The target is a YbaK/aminoacyl-tRNA synthetase-associated domain-containing protein from Enterococcaceae.

Target sequence: MLEQAKVAGTVILNQEDGHKKFLVKKISNQVELVMADIDSEYTSLACILNEFRDEVHLNTKDMDLVELTNVNIGKDKMPLFVFSLEEEKDNLNLDTDIFFWEEPAILREVLQNFQISGVPYLT

Starting minibinder sequence: NNEEPTEEEKKLIKEIKKFLKAIMNLLLDGKFKLSKKRQFMVEFSMQILLEMIRTRRPEKKKVLIAMLIIIIAIFN

Predicted structure:
């Protein structure tokens, strides 16, 4: 009956030449946003930042929040947090086989499968 | 037709980003536990602050400031 609440996130990597890449999760042939389960001990923000730190191995202290909105993924409504991060040598190569920096076109494709409300929580 | 922020706007944007970063760091520490009500209020405040960075419309900024004041008053 009860569904566990989730949070979604991505990171904009600002490259030295002015180009941008986006953090995605690739599983099999699917590209998606990074997601975390919301646990009663932590806020949604903390849950997604912990996922970036613990699973993606990013330095979350260097991240800035640039967007917070709501998205619908299927029947699930969840917050989406977007962060920015400046390119450094130690964050270009993610030492995982499921997390990647991708071009904006790939992120646009991922986002086409989501319904983004953009409505503030105050309503 | 909205090209560059003024120097006053740049200063405001910088202070808002600094405040957002402080909120992020406080919540990431995990030692500051919030009720679900307060958690929603903090997230709403962050959304309002981000919208203040984006908008160039002075009347919208006034509304957003008023919303922040109301949230603070409710938190009492």
């Amino acid at each position: 009956m009860l569904e566990q609440a989730k949070v979604a996130g991505t990171v904009i990597l600002n490259q030295e030449d002015g180009h941008k890449k986006f953090l995605v999760k690739k599983i099999s042939n699917q590209v998606e946003l990074v997601m975390a389960d919301i646990d009663s001990e932590y806020t949604s923000l903390a849950c997604i930042l912990n996922e970036f730190r613990d699973e993606v191995h990013l330095n979350t202290k260097d991240m800035d929040l640039v967007e917070l909105t709501n998205v619908n993924i299927g029947k699930d409504k969840m917050p989406l947090f977007v962060f920015s991060l400046e390119e450094e040598k130690d964050n270009l190569n993610l030492d995982t086989d499921i997390f990647f920096w991708e071009e904006p076109a790939i992120l646009r494709e991922v986002l086409q499968n989501f319904q983004i409300s953009g409505v503030p929580y105050l309503t | 037709n909205n090209e560059e922020p003024t120097e006053e706007e740049k200063k405001l944007i910088k202070e808002i980003k600094k405040f957002l970063k402080a909120i992020m760091n406080l919540l990431l520490d995990g030692k500051f536990k919030l009720s679900k009500k307060r958690q929603f209020m903090v997230e709403f405040s962050m959304q309002i602050l981000l919208e203040m960075i984006r908008t160039r419309r002075p009347e919208k900024k006034k509304v957003l400031i008023a919303m922040l004041i109301i949230i603070i008053a409710i938190f009492n």

All structures and binding outcomes described here are computed predictions, not measurements.

The first step is E51→F, in helix 2 of the binder, and in this variant predicted recognition of the target is far better than in the starting design. Neither the glutamate nor the phenylalanine keeps up any contact with the target, so direct interactions do not explain the gain. The new contact lies elsewhere, where the binder's loop residue L34 settles against target T43. Exchanging a charged side chain for an aromatic one may alter how the binder packs and presents its surface, although this is only an inference. The swap is carried forward, making this variant the best design so far.

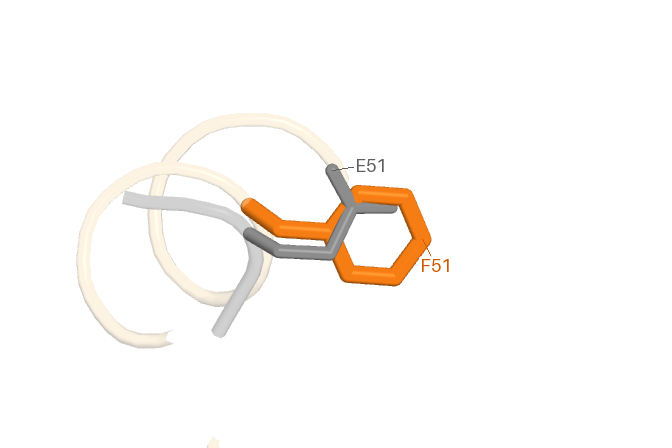
Close-up of E51→F, with the old side chain in gray and the new one in orange; target residues, blue in these views, are too distant to be drawn here. Throughout, dashed lines are the polar contacts of just the one model drawn; the text follows the consensus of the predictions, so the two can differ.

As a result of the next swap, E43→W in helix 2, predicted affinity falls sharply. In the best design so far, the glutamate hydrogen-bonds to target S44 and rests against target L68 and F81, a setting suited to its polar tip and short hydrocarbon stem. The tryptophan variant cannot be placed on the target with confidence, so its contacts are unknown. A large, rigid ring plausibly fits this space poorly and cannot reproduce the hydrogen bond. The binder keeps E43.

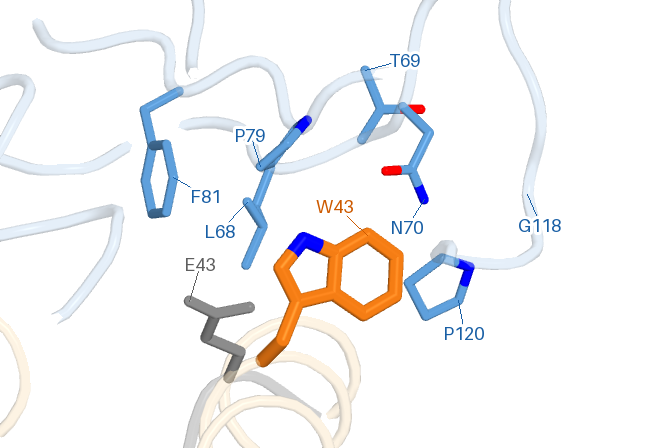
The E43→W swap, shown with target residues including L68, T69, N70, P79 and F81.

At the same position, the main effect of E43→I is to weaken the modeled interaction greatly. Isoleucine still touches target L68, but it loses both the contact with F81 and the hydrogen bond to S44. Because it is much smaller than tryptophan, excess bulk alone is unlikely to account for both results. Hydrophobic character seems a poor substitute for the glutamate's reach and polarity, even beside nonpolar target residues, and the swap is dropped.

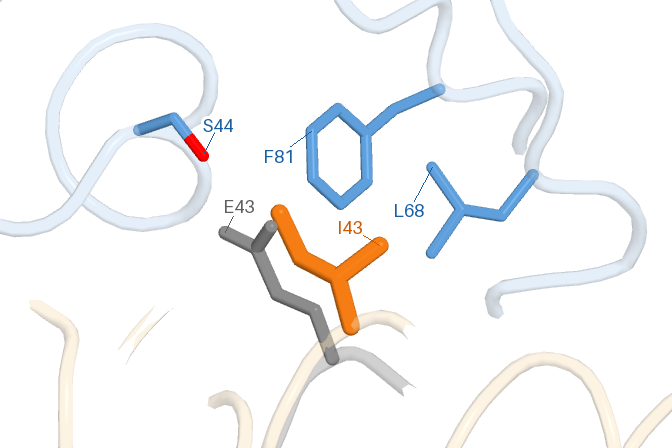
The E43→I swap beside target S44, L68 and F81.

The step to E43→A is a predicted regression from the best design so far, though a milder one than with tryptophan or isoleucine. Alanine gives up target S44, L68 and F81 and lies against P120 and L122 instead. Other contacts shift as well: binder L28 meets target A46, binder K36 meets target Y121, and binder Q39 transfers its hydrogen bond from the backbone of target S44 to that of L122, while binder L34 leaves target T43. The small side chain appears to allow a different seating, whose new contacts do not repay those lost. Glutamate is retained.

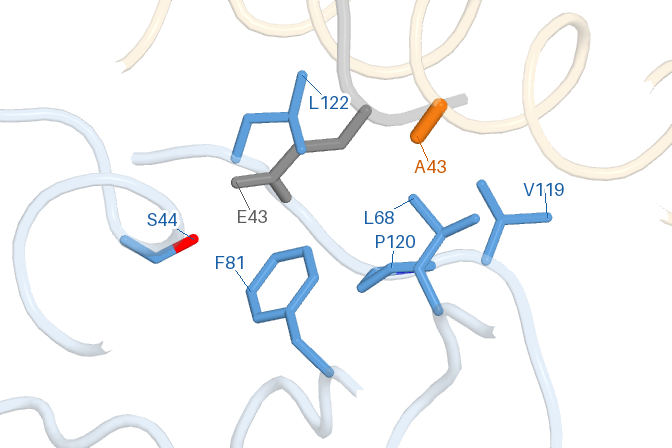
The E43→A swap with target S44, L68, F81, V119, P120 and L122.

In the K33→T variant, altered in the loop between helices 1 and 2, predicted recognition is essentially intact. The long lysine lies against target E41, whereas the shorter threonine only grazes target S40 and E41. Although a lysine beside a glutamate looks favorable, this contact apparently contributes little, as is common for charged groups exposed to water. With no clear gain, the swap is not adopted.

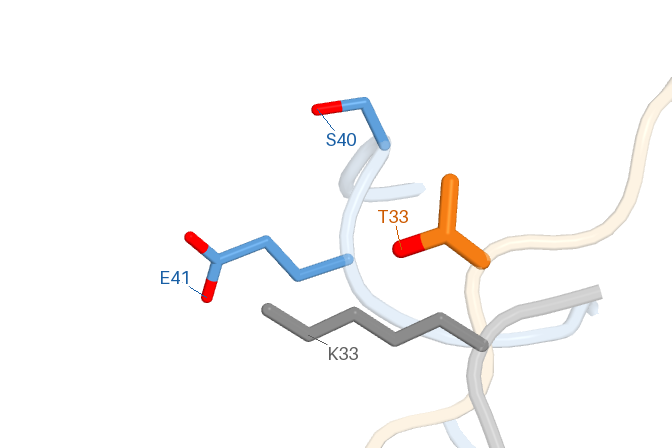
The K33→T swap near target S40 and E41.

With L50→P, in helix 2, computed affinity decreases steeply. Leucine lies along a target strand, spanning L65, V66, E67 and L68; proline stays on that strand but no longer reaches L68. Elsewhere, binder K21 and Q39 lose their hydrogen bonds to the backbone of target M63 and S44, respectively, and binder M24 parts from target L45. Binder L28 gains contact with target N50 and R53, and binder E43 bonds to the backbone of target S44, without making up the difference. Proline lacks the amide hydrogen that a helix uses for its own bonding, so a distorted helix may underlie these scattered changes. L50 stays.

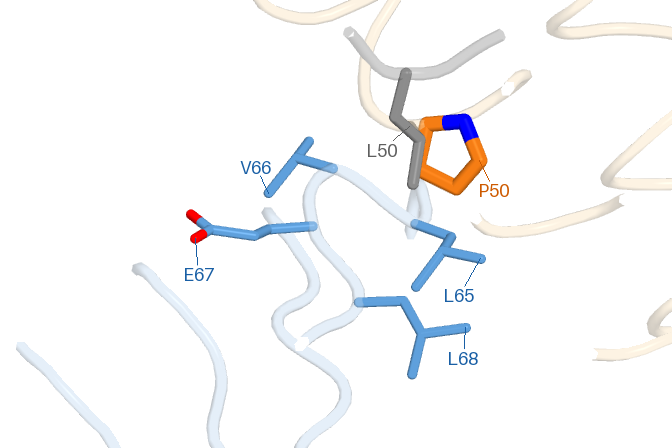
The L50→P swap against target L65, V66, E67 and L68.

What matters about L50→R is that it, too, is expected to weaken the interaction severely. No reliable bound arrangement emerges to compare with the leucine's packing along the strand. Arginine might seem a natural partner for target E67, but it would also bring a long, charged side chain among the target's nonpolar L65, V66 and L68. That mismatch is a likely cause of the loss, and the swap is set aside.

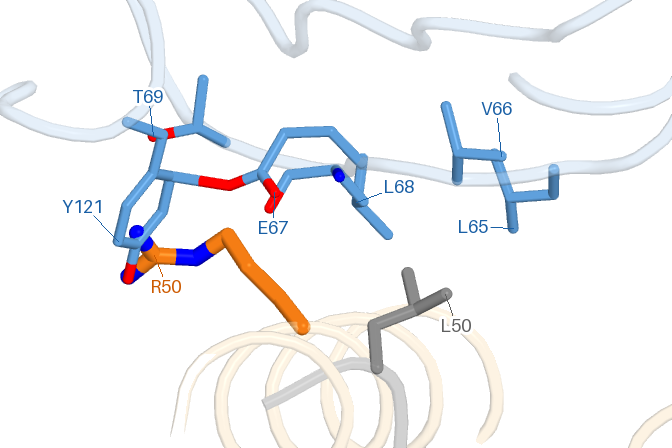
The L50→R variant laid onto the earlier design's pose, with target L65 through T69 and Y121.

The more conservative L50→M also marks a large predicted regression from the best design so far. Methionine touches the same target residues as leucine, L65 through L68, so the contacts do not explain the outcome. One possibility is that its flexible, unbranched chain fills the site less snugly and costs more to hold still. Being hydrophobic and similar in size is evidently not enough in the model, and leucine remains.

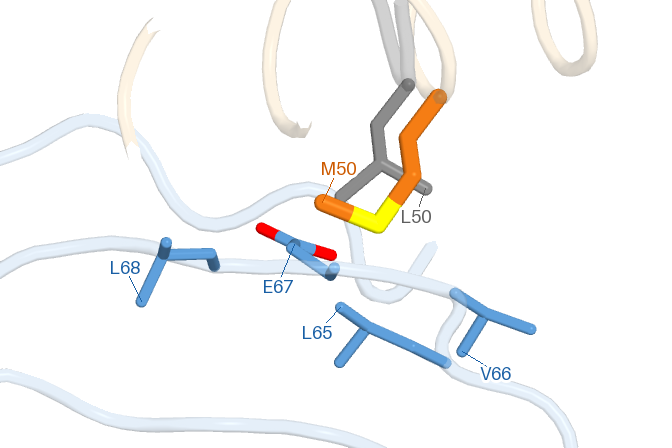
The L50→M swap alongside target L65, V66, E67 and L68.

In the E43→V variant, modeled recognition of the target is far poorer. The binder has no dependable placement, so nothing can be said of what replaces the glutamate's contacts with target S44, L68 and F81. Like isoleucine, valine cannot hydrogen-bond through its side chain, and it branches close to the backbone, which helices tend to disfavor. That added cost may be why both fare worse than the helix-friendly alanine. The best design so far is unchanged.

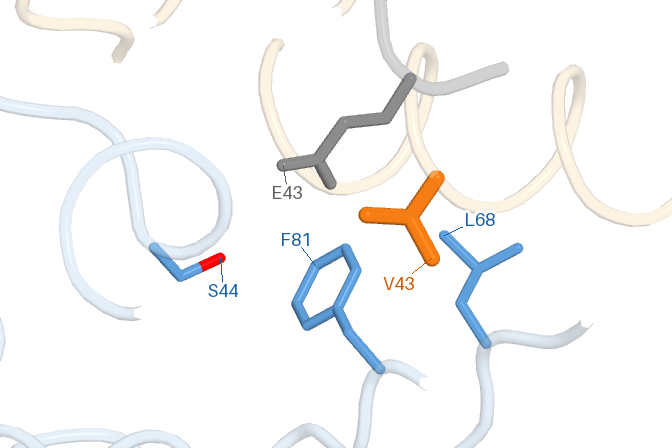
The E43→V swap with target S44, L68 and F81.

As a result of L27→P, in helix 1, predicted affinity drops a long way. The leucine only brushes target T43, L45 and A46, yet the proline variant yields no trustworthy bound structure. Losing such light contacts seems too small a cause for so large an effect. More probably, proline disrupts the helix that also presents binder K21, M24 and L28 to the target. The swap is discarded.

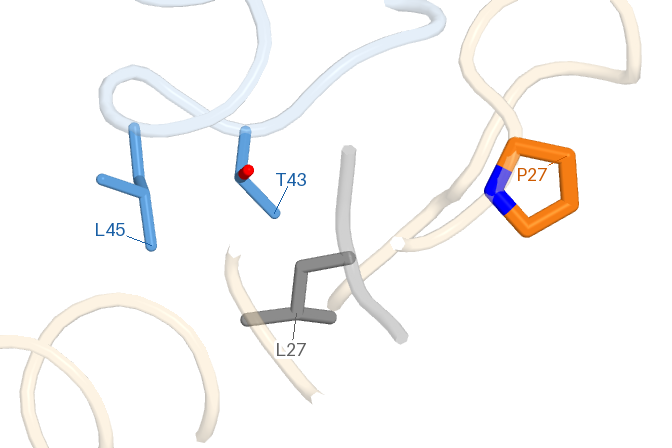
The L27→P variant superimposed on the earlier design's pose, with target T43 and L45.

The point to note about L50→I is that it weakens the predicted interaction, though less than proline, arginine or methionine does. Isoleucine keeps target L65, V66 and E67 but misses L68. Meanwhile binder M24 moves from target L45 to L65, and binder M46 picks up target L45. Since leucine and isoleucine are isomers that differ in where they branch, the site appears to discriminate by shape as well as by hydrophobicity. L50 is again preserved.

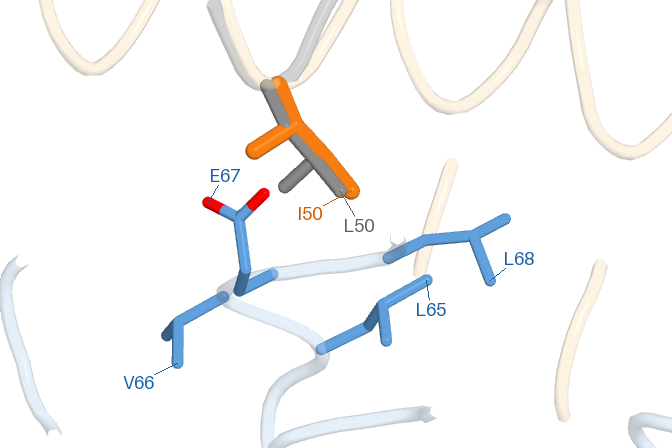
The L50→I swap next to target L65, V66, E67 and L68.

Set against the best design so far, L50→N is a major predicted setback. The leucine's contacts from target L65 to L68 give way to a complex too uncertain to interpret. Asparagine branches at the same point as leucine, but it ends in a polar amide and is less at home in a helix. It presumably cannot supply the nonpolar packing that this strand favors, and it is not carried forward.

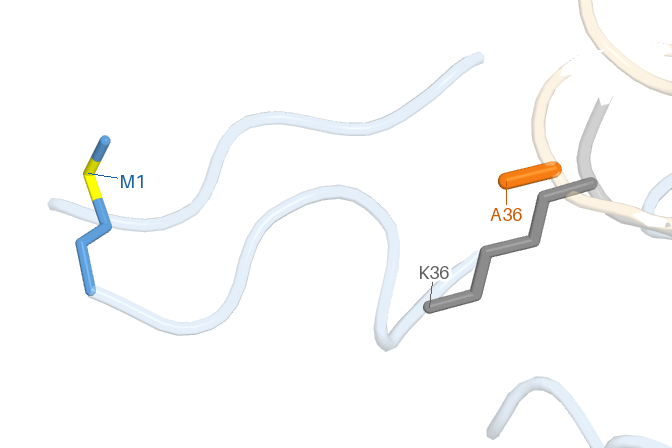
The L50→N variant overlaid on the earlier design's pose, with target L65, V66, E67 and L68.

In the K36→A variant, computed recognition is about the same. This helix 2 position makes no lasting contact with the target as either lysine or alanine. The result fits a side chain that lies outside the working interface, where its length and positive charge can be removed at little cost. The best design so far keeps K36.

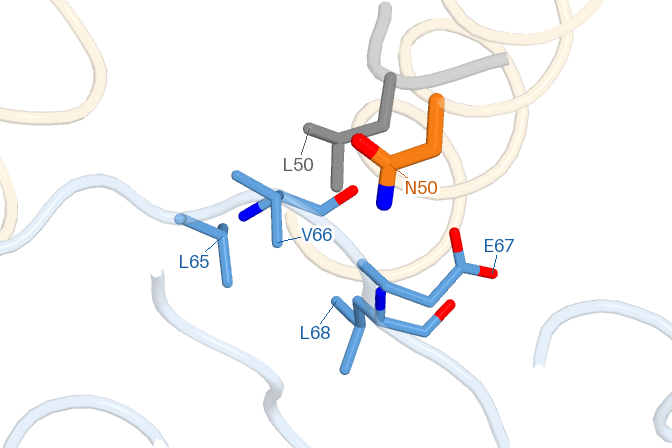
The K36→A swap, shown with target M1.

After Q39→E, also in helix 2, predicted affinity holds. Glutamine rests on target T43 and hydrogen-bonds to the backbone of target S44. The similarly shaped glutamate preserves these interactions and adds a hydrogen bond to the S44 side chain. The extra bond brings no evident benefit, perhaps because it is offset by the cost of drawing a charged group partly out of water. Q39 is left in place.

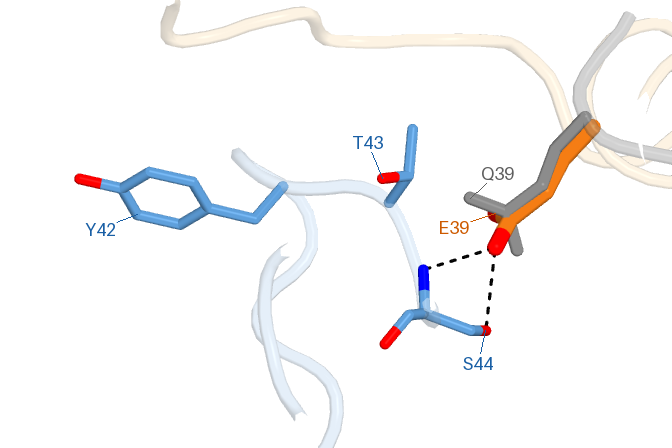
The Q39→E swap beside target Y42, T43 and S44.

The consequence of L27→W, back in helix 1, is a weaker modeled interaction. Where leucine only skims target T43, L45 and A46, tryptophan presses against them and hydrogen-bonds to T43. Its neighbors adjust: binder M24 leaves target L45 and gains D64 and L65, and the backbone of binder L28 bonds to target R53. The large ring may crowd M24 out of a more favorable position, which would explain how a variant can add contacts and still fare worse. The swap is not kept.

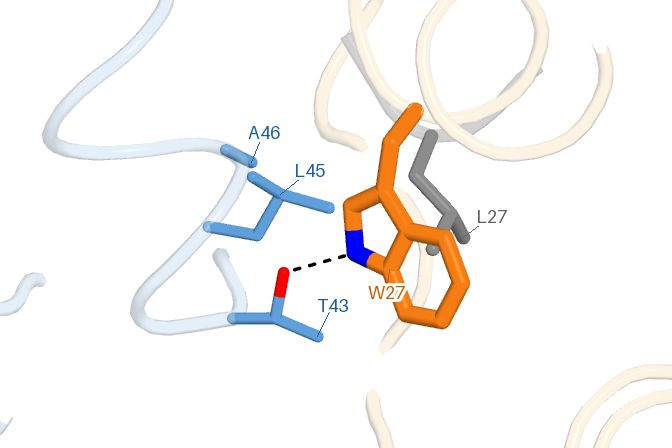
The L27→W swap against target T43, L45 and A46.

One residue further along helix 1, L28→H is a predicted improvement on the best design so far. Leucine here simply leans on target L49. Histidine maintains that contact, extends it to target T60, and forms hydrogen bonds with target N50 and R53. This patch sets a nonpolar side chain among polar ones, and the imidazole ring probably suits it by offering both a flat face for packing and nitrogens for hydrogen bonding. The swap is carried forward alongside E51→F.

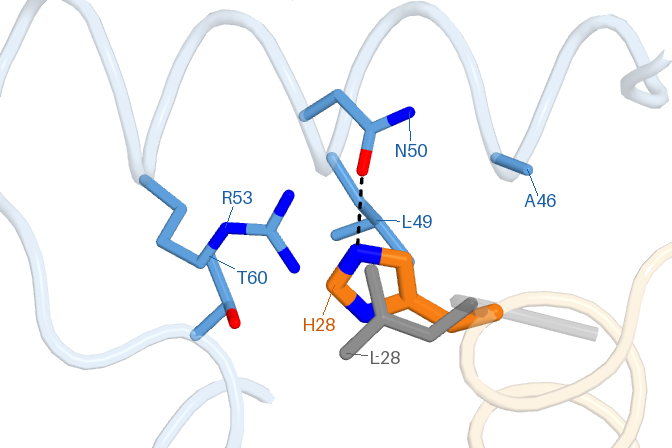
The L28→H swap among target A46, L49, N50, R53 and T60.

When M24→K is made in helix 1 of this updated design, expected recognition of the target is much the same. Methionine sits against target L45, L49 and F83. Lysine covers these with its hydrocarbon stem, while its amino group hydrogen-bonds to the backbone of target T60, K61 and M63. Binder H28 also gains a bond to target T60. However, binder K21 loses its own bonds to the backbone of target K61 and M63 and comes to rest against D62 and D64. The two lysines seem to compete for the same backbone oxygens, leaving little net gain, and M24 is retained.

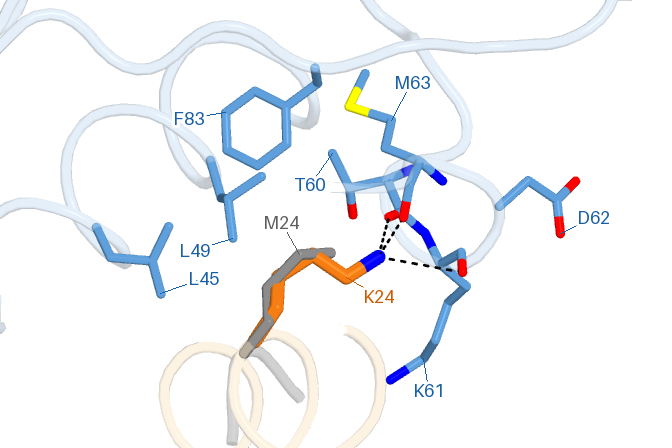
The M24→K swap with target L45, L49, T60 through M63, and F83.

As a result of K21→G, in helix 1, predicted affinity decreases. The lysine hydrogen-bonds to the backbone of target K61 and M63 and forms a salt bridge with target D64, whereas glycine, having no side chain, makes no persistent contact. The loss of this polar anchor is the simplest explanation, although glycine may also loosen the helix. K21 stays.

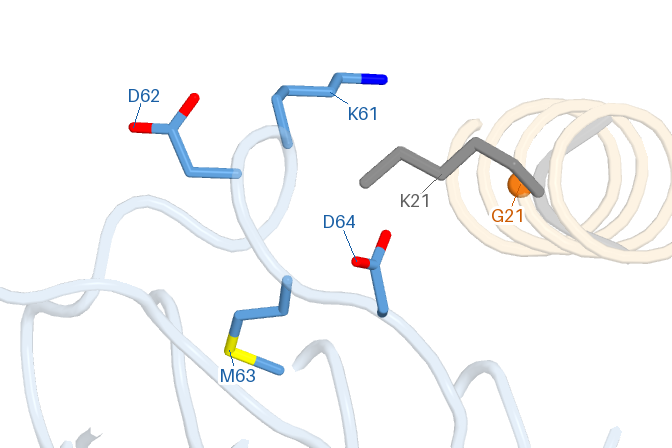
The K21→G swap near target K61, D62, M63 and D64.

The best design overall is therefore E51→F/L28→H, which is predicted to bind far better than the starting design and has a confidently modeled interface.

Final minibinder sequence: NNEEPTEEEKKLIKEIKKFLKAIMNLLHDGKFKLSKKRQFMVEFSMQILLFMIRTRRPEKKKVLIAMLIIIIAIFN

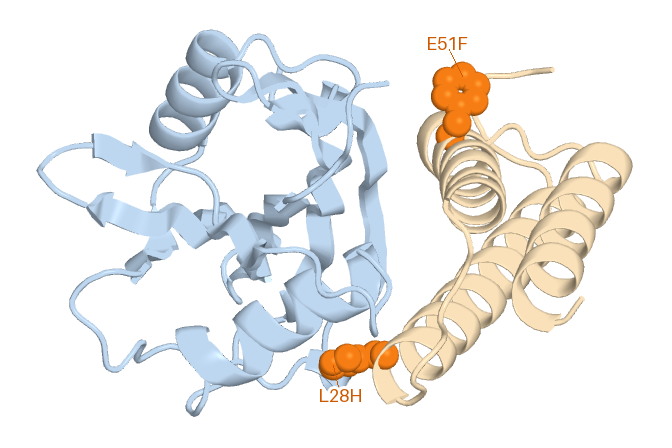
The whole final complex, with the target in pale blue, the binder in pale orange and the side chains changed by E51→F/L28→H as orange spheres.

Taken together, the predictions favor a binder that lays helix 2 along the target strand from L65 to L68 and sets helix 1 against the surface around target L45 and L49. On helix 2, position 50 calls for leucine, with even isoleucine and methionine falling short. Position 43 favors glutamate over every nonpolar or aromatic replacement tried, although in the final model it retains only its packing on target L68, so the bond to S44 may not be the whole reason. Binder M46 on target L65, Q47 bonded to the L68 backbone and R54 paired with E67 complete the hold on the strand, but their importance is untested. Phenylalanine is strongly preferred to glutamate at position 51, despite making no steady contact.

On helix 1, the predictions favor lysine at position 21 for target D64 and the nearby backbone, a long side chain with a nonpolar stem at 24 for target L45, L49 and F83, and histidine at 28 to combine packing with hydrogen bonds to target N50 and R53. Binder positions 33, 36 and 39 tolerate the swaps tried without benefiting from them. The changes to avoid are proline within either interface helix, tryptophan at 27 or 43, a polar or charged side chain at 50, and removal of the side chain at 21.